# Side-chain recognition between an antibody Fv and acylphosphatase

Target, acylphosphatase: MKKAVRMYIDGTIQDVFFRGFVKENAERHNVKGFVRNLEDGRVEIFLEGNIDDVNKVVELCKKGPKHSQIKGIDMRPEKFQDFKTFKILHI

Starting Fv: VH: QITLKESGPTLVKPTQTLTLTCTFSGFSDTGVITMDSWIRQPPGKALEWLASIANYDDIYYNPSLKSRLTVTKDTSKNQVVLTMTNMDPVDTATYYCARIDEDSNHYWGQGTLVTVSS VL: DIQMTQSPSSLSTSVGDRVTITCRASQDIGGYLAWYQQKPGKAPKLLIYDATSLRSGVASRFSGSGSGTDFTFTISSLQPEDVATYFCQQTRKAPYTFGQGTKLEIK

Modelled complex:
Amino acid sequence: MKKAVRMYIDGTIQDVFFRGFVKENAERHNVKGFVRNLEDGRVEIFLEGNIDDVNKVVELCKKGPKHSQIKGIDMRPEKFQDFKTFKILHI
Amino acid sequence: QITLKESGPTLVKPTQTLTLTCTFSGFSDTGVITMDSWIRQPPGKALEWLASIANYDDIYYNPSLKSRLTVTKDTSKNQVVLTMTNMDPVDTATYYCARIDEDSNHYWGQGTLVTVSS
Amino acid sequence: DIQMTQSPSSLSTSVGDRVTITCRASQDIGGYLAWYQQKPGKAPKLLIYDATSLRSGVASRFSGSGSGTDFTFTISSLQPEDVATYFCQQTRKAPYTFGQGTKLEIK
């Protein structure tokens, strides 16, 4: 079964290592999509793939790398976009 | 033993392009996330961050210098290269390369003094 | 851009004294702040990472505190070898700016 989600993470996070953390974990679990920083300081993450794999990556993103201070998480179901890889996008 | 070494010219003329290479030795070839940076320090002055490159190829430049800077990497040689165009005497500084990894390990090169004079 | 304001610019005090240096960030950087020691002609040496974590091999008289925008670096009992310039750097997001430095001397 397939799942697609969009996450918005609010908090004090380290820009390079947070995006790298998300990419590494998505690739490890064969999850596609993207991560990017937003101008308002939030991080936007799109995840799609097998439901169990997406759920694993979602839980990892909720914790973040060490020293992350996650203040809020907004998560929404999404339509499958058929990404071929996991990408880090720039603003 | 882990080392970073800056190499390149120590004297350049105004308007010339500076190319500096940082060579990384003693690091294991793992999937550890790293960010490599170029930082400079004019004699007696504060440190100034110039640019960074993550090993997943995100690149960031100091906005005040962005038009003059290019960072590239050569993974096969364990090198990161800084190019800075249109050098001026005010760019005289010690140039450092540095690495930070996802475990908060920090590594600095010894630095190389680049003098820009006519 | 996140500006780092470091204070004081210079400090002269006696061996054995407690030294306090502050950095203030113009935006919330959480705990993503590093403290460096730099001696003349040498590269900066990391003392403290993530605002409060002492790097392995660094003397226990050095400490850091703070979170958000206000940070303090402390030397509990100044030693002669601590004469140096000290810098803070925010490591949260680019540009990864430095404080202007604090030159520490012994009276």
């Amino acid at each position: 079964m397939k799942k697609a989600v969009r996450m918005y993470i609010d908090g004090t996070i380290q820009d390079v290592f947070f995006r790298g953390f998300v990419k590494e974990n998505a690739e490890r679990h064969n999850v596609k999509g993207f991560v990017r920083n937003l101008e308002d300081g939030r991080v936007e993450i799109f995840l799609e793939g097998n439901i169990d794999d997406v759920n694993k990556v979602v839980e990892l993103c909720k914790k973040g790398p060490k020293h992350s201070q996650i203040k809020g998480i907004d998560m929404r179901p999404e339509k499958f976009q058929d990404f071929k890889t996991f990408k880090i996008l720039h603003i | 033993q882990i080392t970073l070494k800056e190499s390149g010219p120590t004297l350049v003329k105004p308007t010339q392009t500076l190319t500096l290479t940082c060579t990384f030795s003693g690091f294991s070839d793992t999937g550890v996330i790293t960010m490599d940076s170029w930082i400079r320090q004019p004699p007696g002055k504060a440190l100034e961050w110039l640019a960074s490159i993550a090993n997943y190829d995100d690149i960031y430049y100091n906005p005040s210098l962005k038009s003059r800077l290019t960072v590239t990497k050569d993974t096969s040689k364990n090198q990161v290269v800084l190019t800075m165009t249109n050098m001026d005497p005010v760019d005289t500084a010690t140039y450092y390369c540095a690495r930070i990894d996802e475990d908060s390990n920090h590594y600095w090169g010894q630095g190389t003094l680049v003098t820009v004079s006519s | 851009d996140i500006q780092m304001t470091q204070s004081p610019s210079s400090l002269s005090t006696s061996v054995g004294d407690r030294v306090t240096i502050t950095c203030r960030a113009s935006q919330d950087i959480g705990g993503y702040l590093a403290w460096y020691q730099q001696k003349p002609g040498k590269a900066p040496k990391l003392l403290i990472y993530d605002a409060t974590s002492l790097r392995s091999g660094v003397a226990s008289r050095f400490s850091g505190s703070g979170s958000g925008t206000d940070f303090t670096f402390t030397i509990s009992s100044l030693q002669p070898e601590d004469v140096a310039t000290y810098f803070c750097q925010q490591t949260r997001k680019a540009p990864y700016t430095f404080g202007q430095g604090t030159k520490l001397e012994i009276k």

The site centres on target residues Gly11 to Glu24. The heavy chain covers the helical Val16, Phe17 and Gly20 and pairs with Arg19. The light chain meets the more polar stretch from Gly11 to Asp15 and the loop bearing His67.

Numbering is sequential along each chain, and residues without a chain label belong to the target. All structures and effects on binding are computed predictions, not measurements. Each variant is built on the best design so far, the template, and its edits carry forward only where stated.

1. On this prediction, light-chain Y32L would leave binding about the same. Leucine still lies against Thr12, Ile13 and Gln14 but gives up tyrosine's hydrogen bonds to the His67 and Ser68 backbone. A new bond from heavy-chain Ser104 to His67 may compensate.

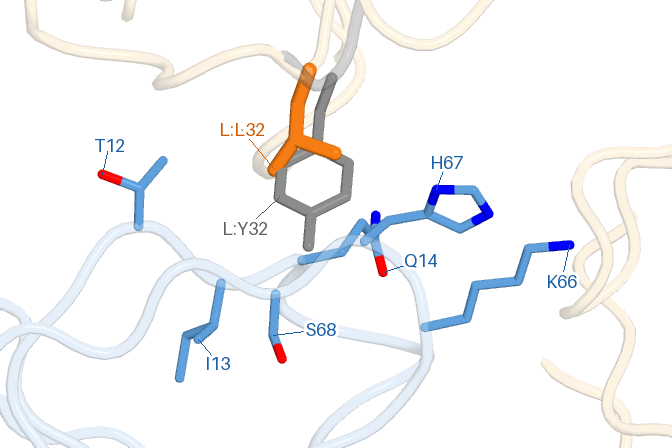
Light-chain Y32L near Gln14 and His67, with the old side chain gray, the new one orange and target residues blue. Only one of the repeated predictions is pictured each time, with dashes for its possible hydrogen bonds; the text counts only contacts that most of the models share.

2. In this model, heavy-chain Y56T + E102M appears to improve binding. In CDR-H3, methionine removes a negative charge near Glu24 and touches Gly20 as well as Phe17. In CDR-H2, threonine trades tyrosine's contacts with Val16, Gly20 and Ile88 for a backbone hydrogen bond to His90. Relief of repulsion is plausible, though neither edit is isolated. Both enter the template.

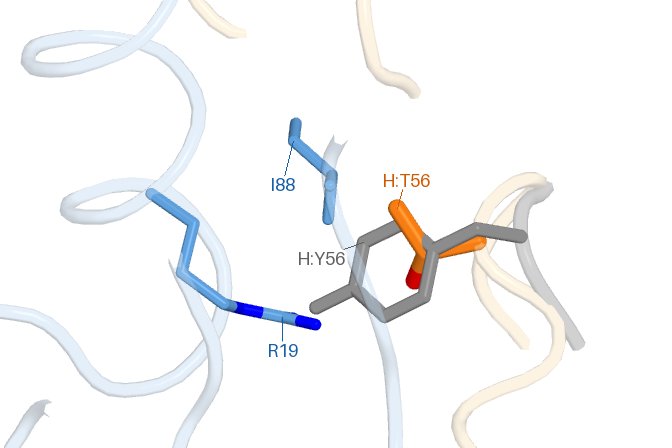
Heavy-chain Y56T near Arg19 and Ile88, with the old binder laid onto the new pose.

3. The computed verdict on heavy-chain M102E + light-chain G31I is weaker binding. Glutamate keeps Phe17 but loses Gly20, returning a charge to a nonpolar patch. In CDR-L1, isoleucine only grazes His67 and Gln69, where glycine made a backbone hydrogen bond with His67. Either change could be responsible.

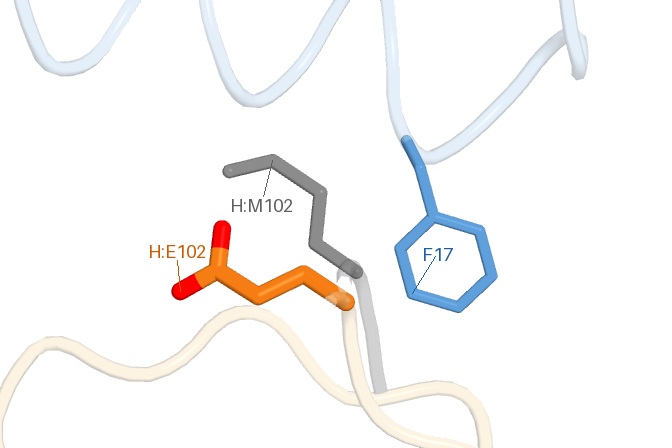
Heavy-chain M102E beside Phe17, with the old binder laid onto the new pose.

4. The heavy-chain I100W + light-chain K93Y variant is predicted to bind far worse. Isoleucine in CDR-H3 rests against Phe17, whereas the larger tryptophan hardly engages it. Tyrosine keeps lysine's contact with Asp15. A poor fit for the indole is a reasonable inference, but the pairing leaves it unproven.

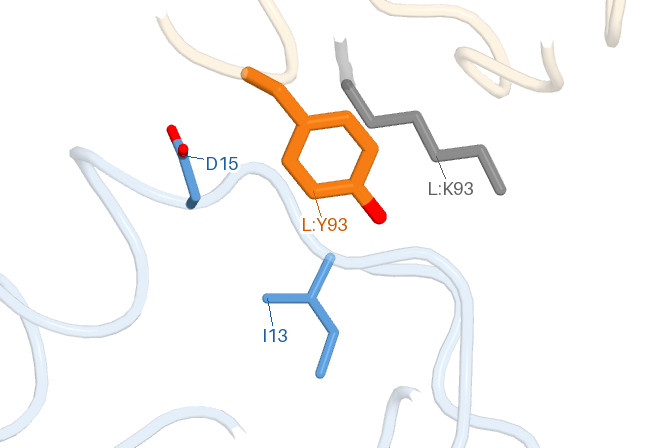
Light-chain K93Y beside Ile13 and Asp15.

5. On this prediction, heavy-chain A54S + light-chain R92E would weaken binding. Serine, like alanine, only brushes Val16. Glutamate in CDR-L3 retains Thr12 and Ile13 but loses arginine's hydrogen bonds to the Gly11 and Asp15 backbone. An acid so near Asp15 may be unfavorable.

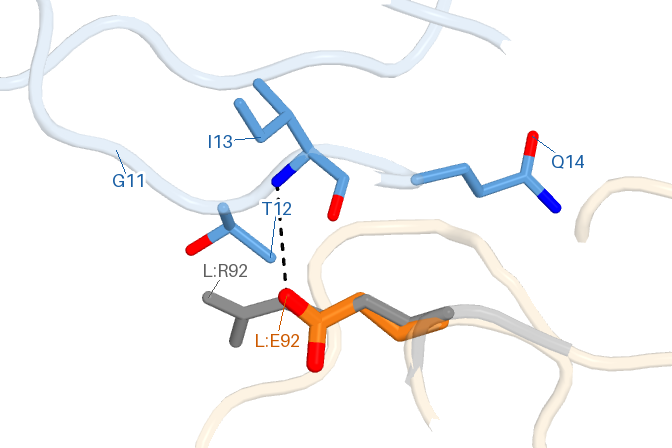
Light-chain R92E along Gly11 to Gln14.

6. In this model, heavy-chain D103Y + light-chain K93R appears to leave binding no better or worse. Tyrosine gains a hydrogen bond to Glu24 where aspartate had no steady partner, and arginine meets Asp15 as lysine did. Lost packing, of heavy-chain Met35 against Val16 and light-chain Tyr96 against Asp15, may offset the gain.

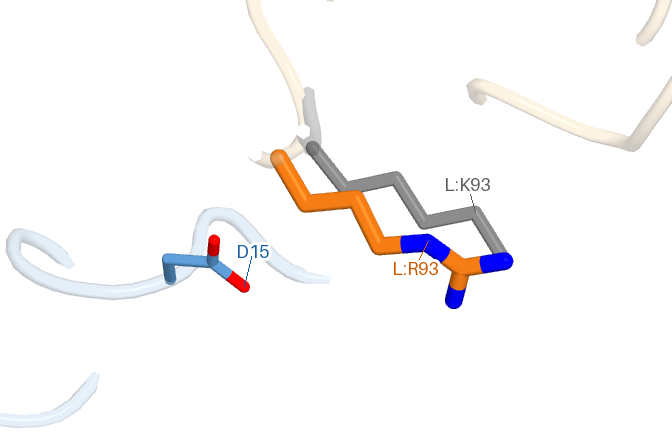
Light-chain K93R beside Asp15.

7. The computed verdict on heavy-chain I33W + light-chain D28Q is far weaker binding. In the template, isoleucine touches Phe17 and aspartate hydrogen-bonds to Thr12. The variant cannot be placed reliably on the target, so crowding of the helix by tryptophan is only a conjecture.

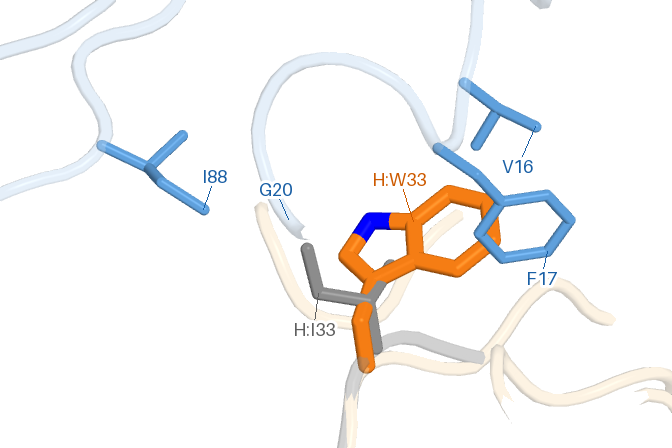
Heavy-chain I33W near Phe17 and Gly20, with the variant laid onto the earlier design's pose.

8. The light-chain Y32F variant is predicted to bind about as well. The ring still covers Ile13, Gln14 and His67, while the Ser68 contact and the hydrogen bond to the Lys66 backbone disappear. Together with the leucine variant, this suggests that the hydroxyl is dispensable.

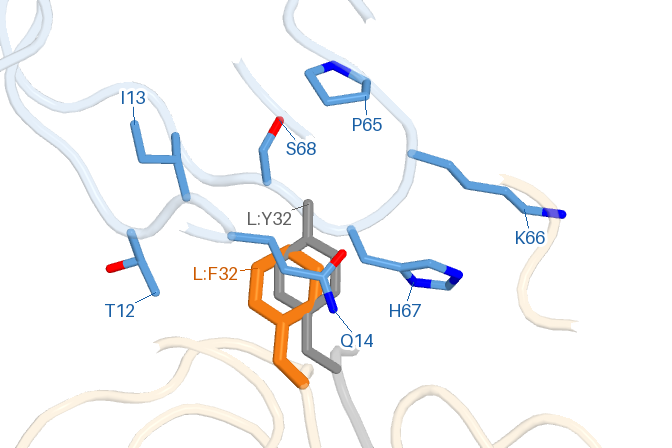
Light-chain Y32F among Ile13, Gln14, Lys66 and His67.

9. On this prediction, heavy-chain M35I would make binding weaker. Isoleucine adds Phe17 to methionine's Val16 contact, so local packing does not explain the result. Elsewhere, light-chain Tyr32 and light-chain Arg92 lose hydrogen bonds to the Lys66 and Ile13 backbone, respectively. The branched side chain may shift how the Fv sits.

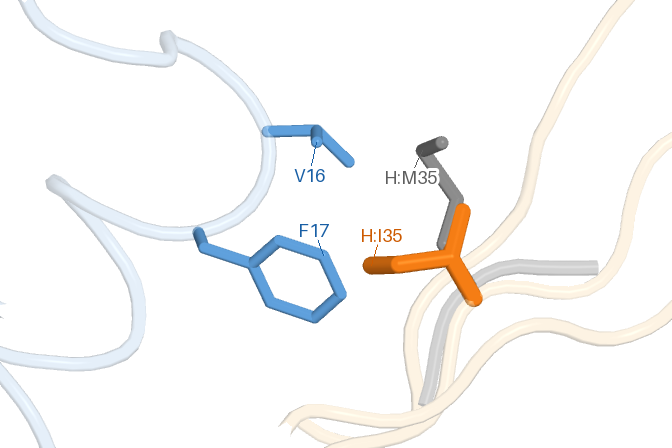
Heavy-chain M35I beside Val16 and Phe17, with the old binder laid onto the new pose.

10. In this model, heavy-chain A54W + light-chain Y96R appears to leave binding far worse. The Fv adopts a different pose. Tyrosine's hydrogen bond to Asp15 is gone, and arginine instead forms a salt bridge with Glu39. Tryptophan meets Arg36 and Ile91, whereas alanine lay near Val16. The original arrangement probably cannot accommodate one or both replacements.

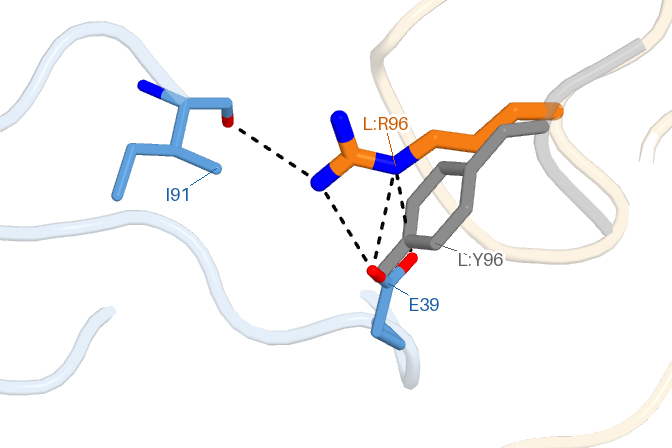
Light-chain Y96R with Glu39 and Ile91, the old binder laid onto the new pose.

11. The computed verdict on heavy-chain T56N + light-chain R92K is much weaker binding. Asparagine touches Ile88 but lacks threonine's backbone bond to His90. Lysine preserves the charge and the backbone bond with Asp15, yet loses arginine's hydrogen bonds to Gly11 and Ile13. The cost cannot be assigned to either edit alone.

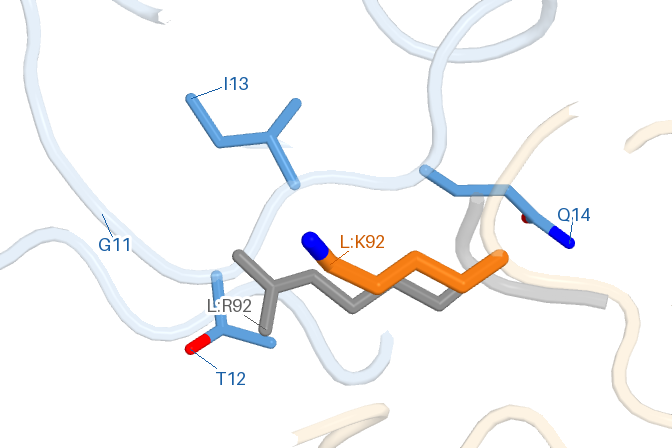
Light-chain R92K along Gly11 to Gln14.

12. The heavy-chain D58Q variant is predicted to bind worse. Aspartate in CDR-H2 forms a salt bridge with Arg19. Neutral glutamine still hydrogen-bonds to that arginine and adds contact with Val16, which suggests that the charge pairing itself is what matters.

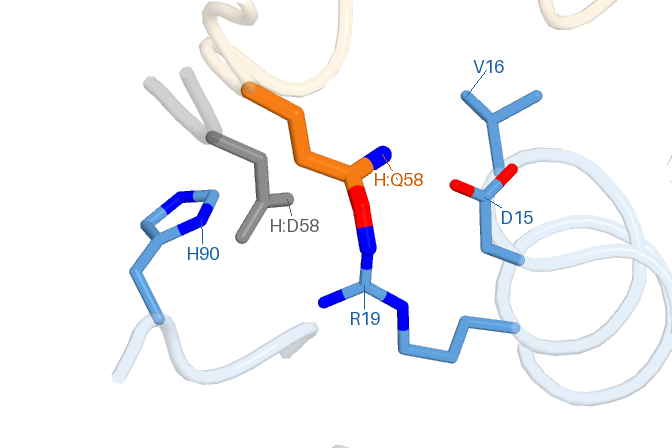
Heavy-chain D58Q near Val16, Arg19 and His90.

13. On this prediction, heavy-chain I33L + Y60L would make binding stronger. The CDR-H1 leucine reaches Gly20 as well as Phe17, and the CDR-H2 leucine settles against Val16, which tyrosine only skimmed. Heavy-chain Met35 also gains Phe17, and the heavy-chain Thr56 backbone bonds to Lys23. Closer nonpolar coverage of the helix is the likely joint benefit. Both edits enter the template.

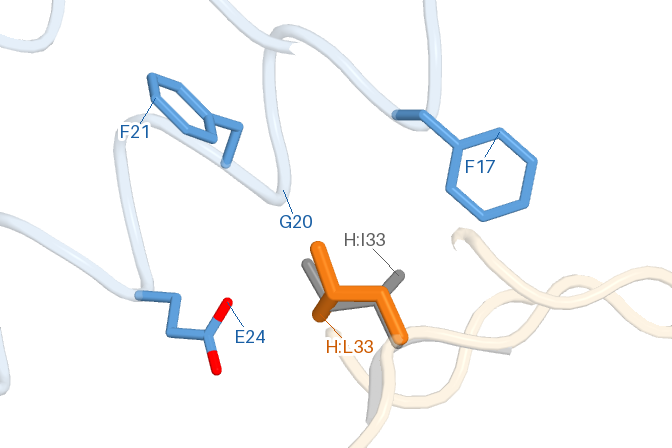
Heavy-chain I33L near Phe17 and Gly20, with the old binder laid onto the new pose.

14. In this model, light-chain T91L appears to improve binding. The backbone hydrogen bond to Gln14 persists, threonine's side-chain bond to it is lost, and no new contact appears. The contacts do not explain the gain, although leucine might support CDR-L3 from within. The edit enters the template.

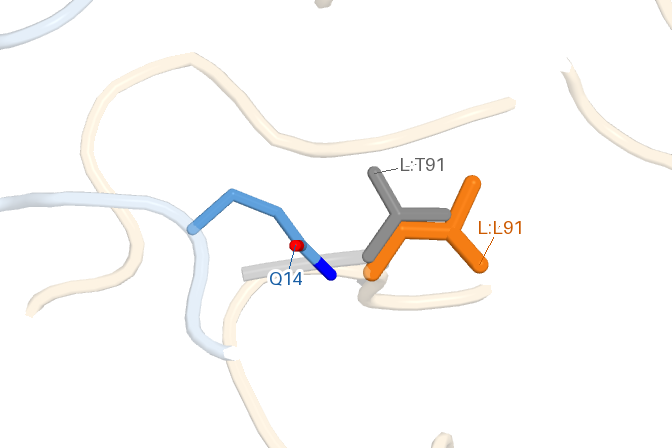
Light-chain T91L beside Gln14.

15. The computed verdict on light-chain R92H is essentially unchanged binding. Histidine hydrogen-bonds to the backbone of Ile13 in place of Gly11, keeping the Thr12 contact and the backbone bond with Asp15. A full positive charge seems unnecessary here.

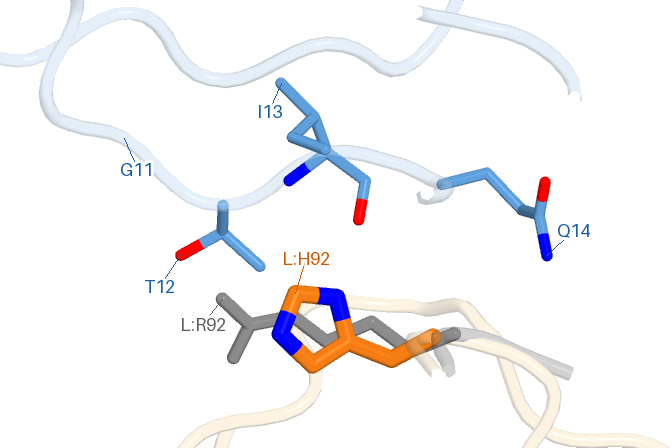
Light-chain R92H along Gly11 to Gln14.

16. The heavy-chain L33Y + light-chain L91I variant is predicted to bind far worse. Tyrosine adds contact with Phe21 and a hydrogen bond to Glu24, and isoleucine keeps the backbone bond to Gln14. However, light-chain Tyr32 and light-chain Asp50 lose their packing against His67, as does light-chain Lys93 against Asp15. Aromatic bulk at the helix, or altered branching in CDR-L3, may loosen the light chain's fit.

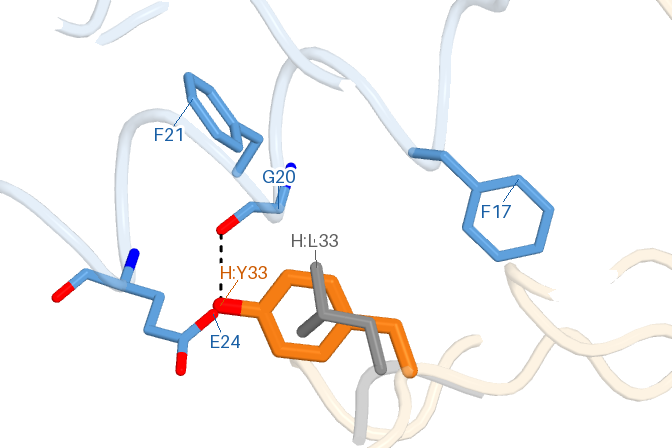
Heavy-chain L33Y near Phe17, Gly20, Phe21 and Glu24.

17. On this prediction, light-chain R92Y would make little difference to binding. Tyrosine lies along Thr12, Ile13 and Gln14, losing the Gly11 hydrogen bond but keeping the backbone bond with Asp15. Its broader packing may balance the loss of light-chain Asp28's links to Thr12 and Lys71.

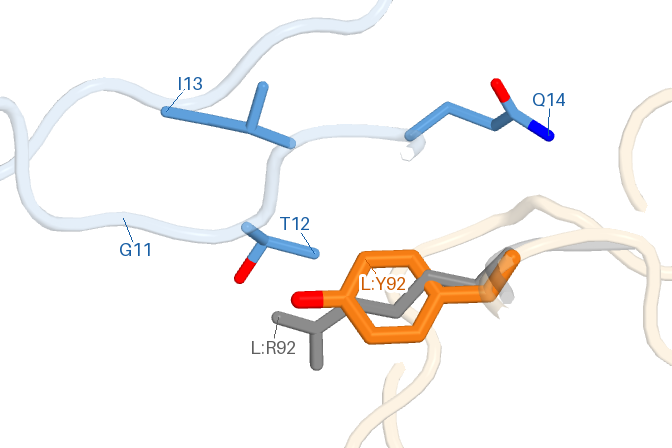
Light-chain R92Y along Gly11 to Gln14.

18. In this model, heavy-chain D58S + I59V appears to weaken binding. Serine forfeits the Arg19 salt bridge and scarcely reaches Ile88, while valine loses only a marginal contact with His90. The missing charge is the likelier cause, in agreement with heavy-chain D58Q.

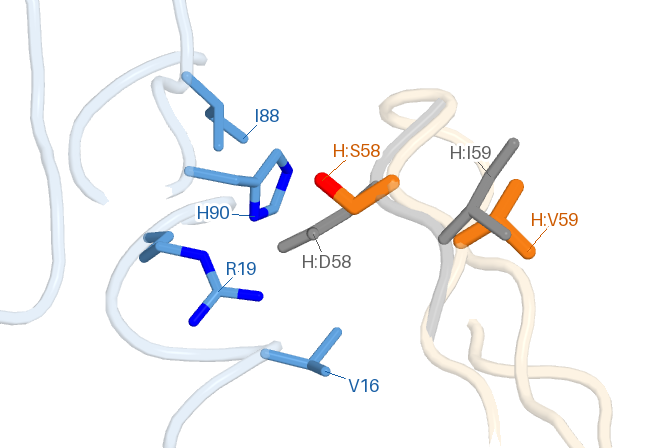
Heavy-chain D58S + I59V near Arg19, Ile88 and His90.

The best design is variant 14, which carries heavy-chain I33L + Y56T + Y60L + E102M and light-chain T91L. It is predicted to bind far better than the start, and its interface is modelled with confidence.

Final Fv: VH: QITLKESGPTLVKPTQTLTLTCTFSGFSDTGVLTMDSWIRQPPGKALEWLASIANTDDILYNPSLKSRLTVTKDTSKNQVVLTMTNMDPVDTATYYCARIDMDSNHYWGQGTLVTVSS VL: DIQMTQSPSSLSTSVGDRVTITCRASQDIGGYLAWYQQKPGKAPKLLIYDATSLRSGVASRFSGSGSGTDFTFTISSLQPEDVATYFCQQLRKAPYTFGQGTKLEIK

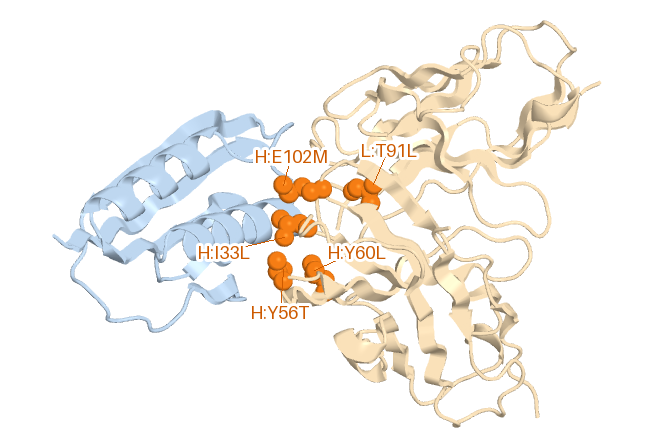
The final complex, with the target pale blue, the binder pale orange and side chains that differ from the start as orange spheres.

At the target helix, the predictions favor medium-sized nonpolar side chains over Val16, Phe17 and Gly20: leucine at heavy-chain 33 and 60, methionine at heavy-chain 35 and 102, and isoleucine at heavy-chain 100. Beside them, heavy-chain Thr56 offers its backbone to Lys23, and heavy-chain Asp58 supplies the negative charge for Arg19. Single edits support heavy-chain Met35 and heavy-chain Asp58, while the other preferences rest on paired edits.

Along Gly11 to Asp15, the predictions favor a CDR-L3 that keeps its backbone hydrogen bonds, with leucine at light-chain 91 and light-chain Tyr96 facing Asp15. Light-chain 92 accepts arginine, histidine or tyrosine, and light-chain 32 accepts tyrosine, phenylalanine or leucine.

They disfavor neutralizing heavy-chain Asp58 or placing isoleucine at heavy-chain 35. On paired evidence only, they also caution against large aromatics at heavy-chain 33, 54 and 100, acids at heavy-chain 102 and light-chain 92, lysine at light-chain 92, and arginine at light-chain 96. Added contacts on one side of this site appear to count for little when the other side loses its fit.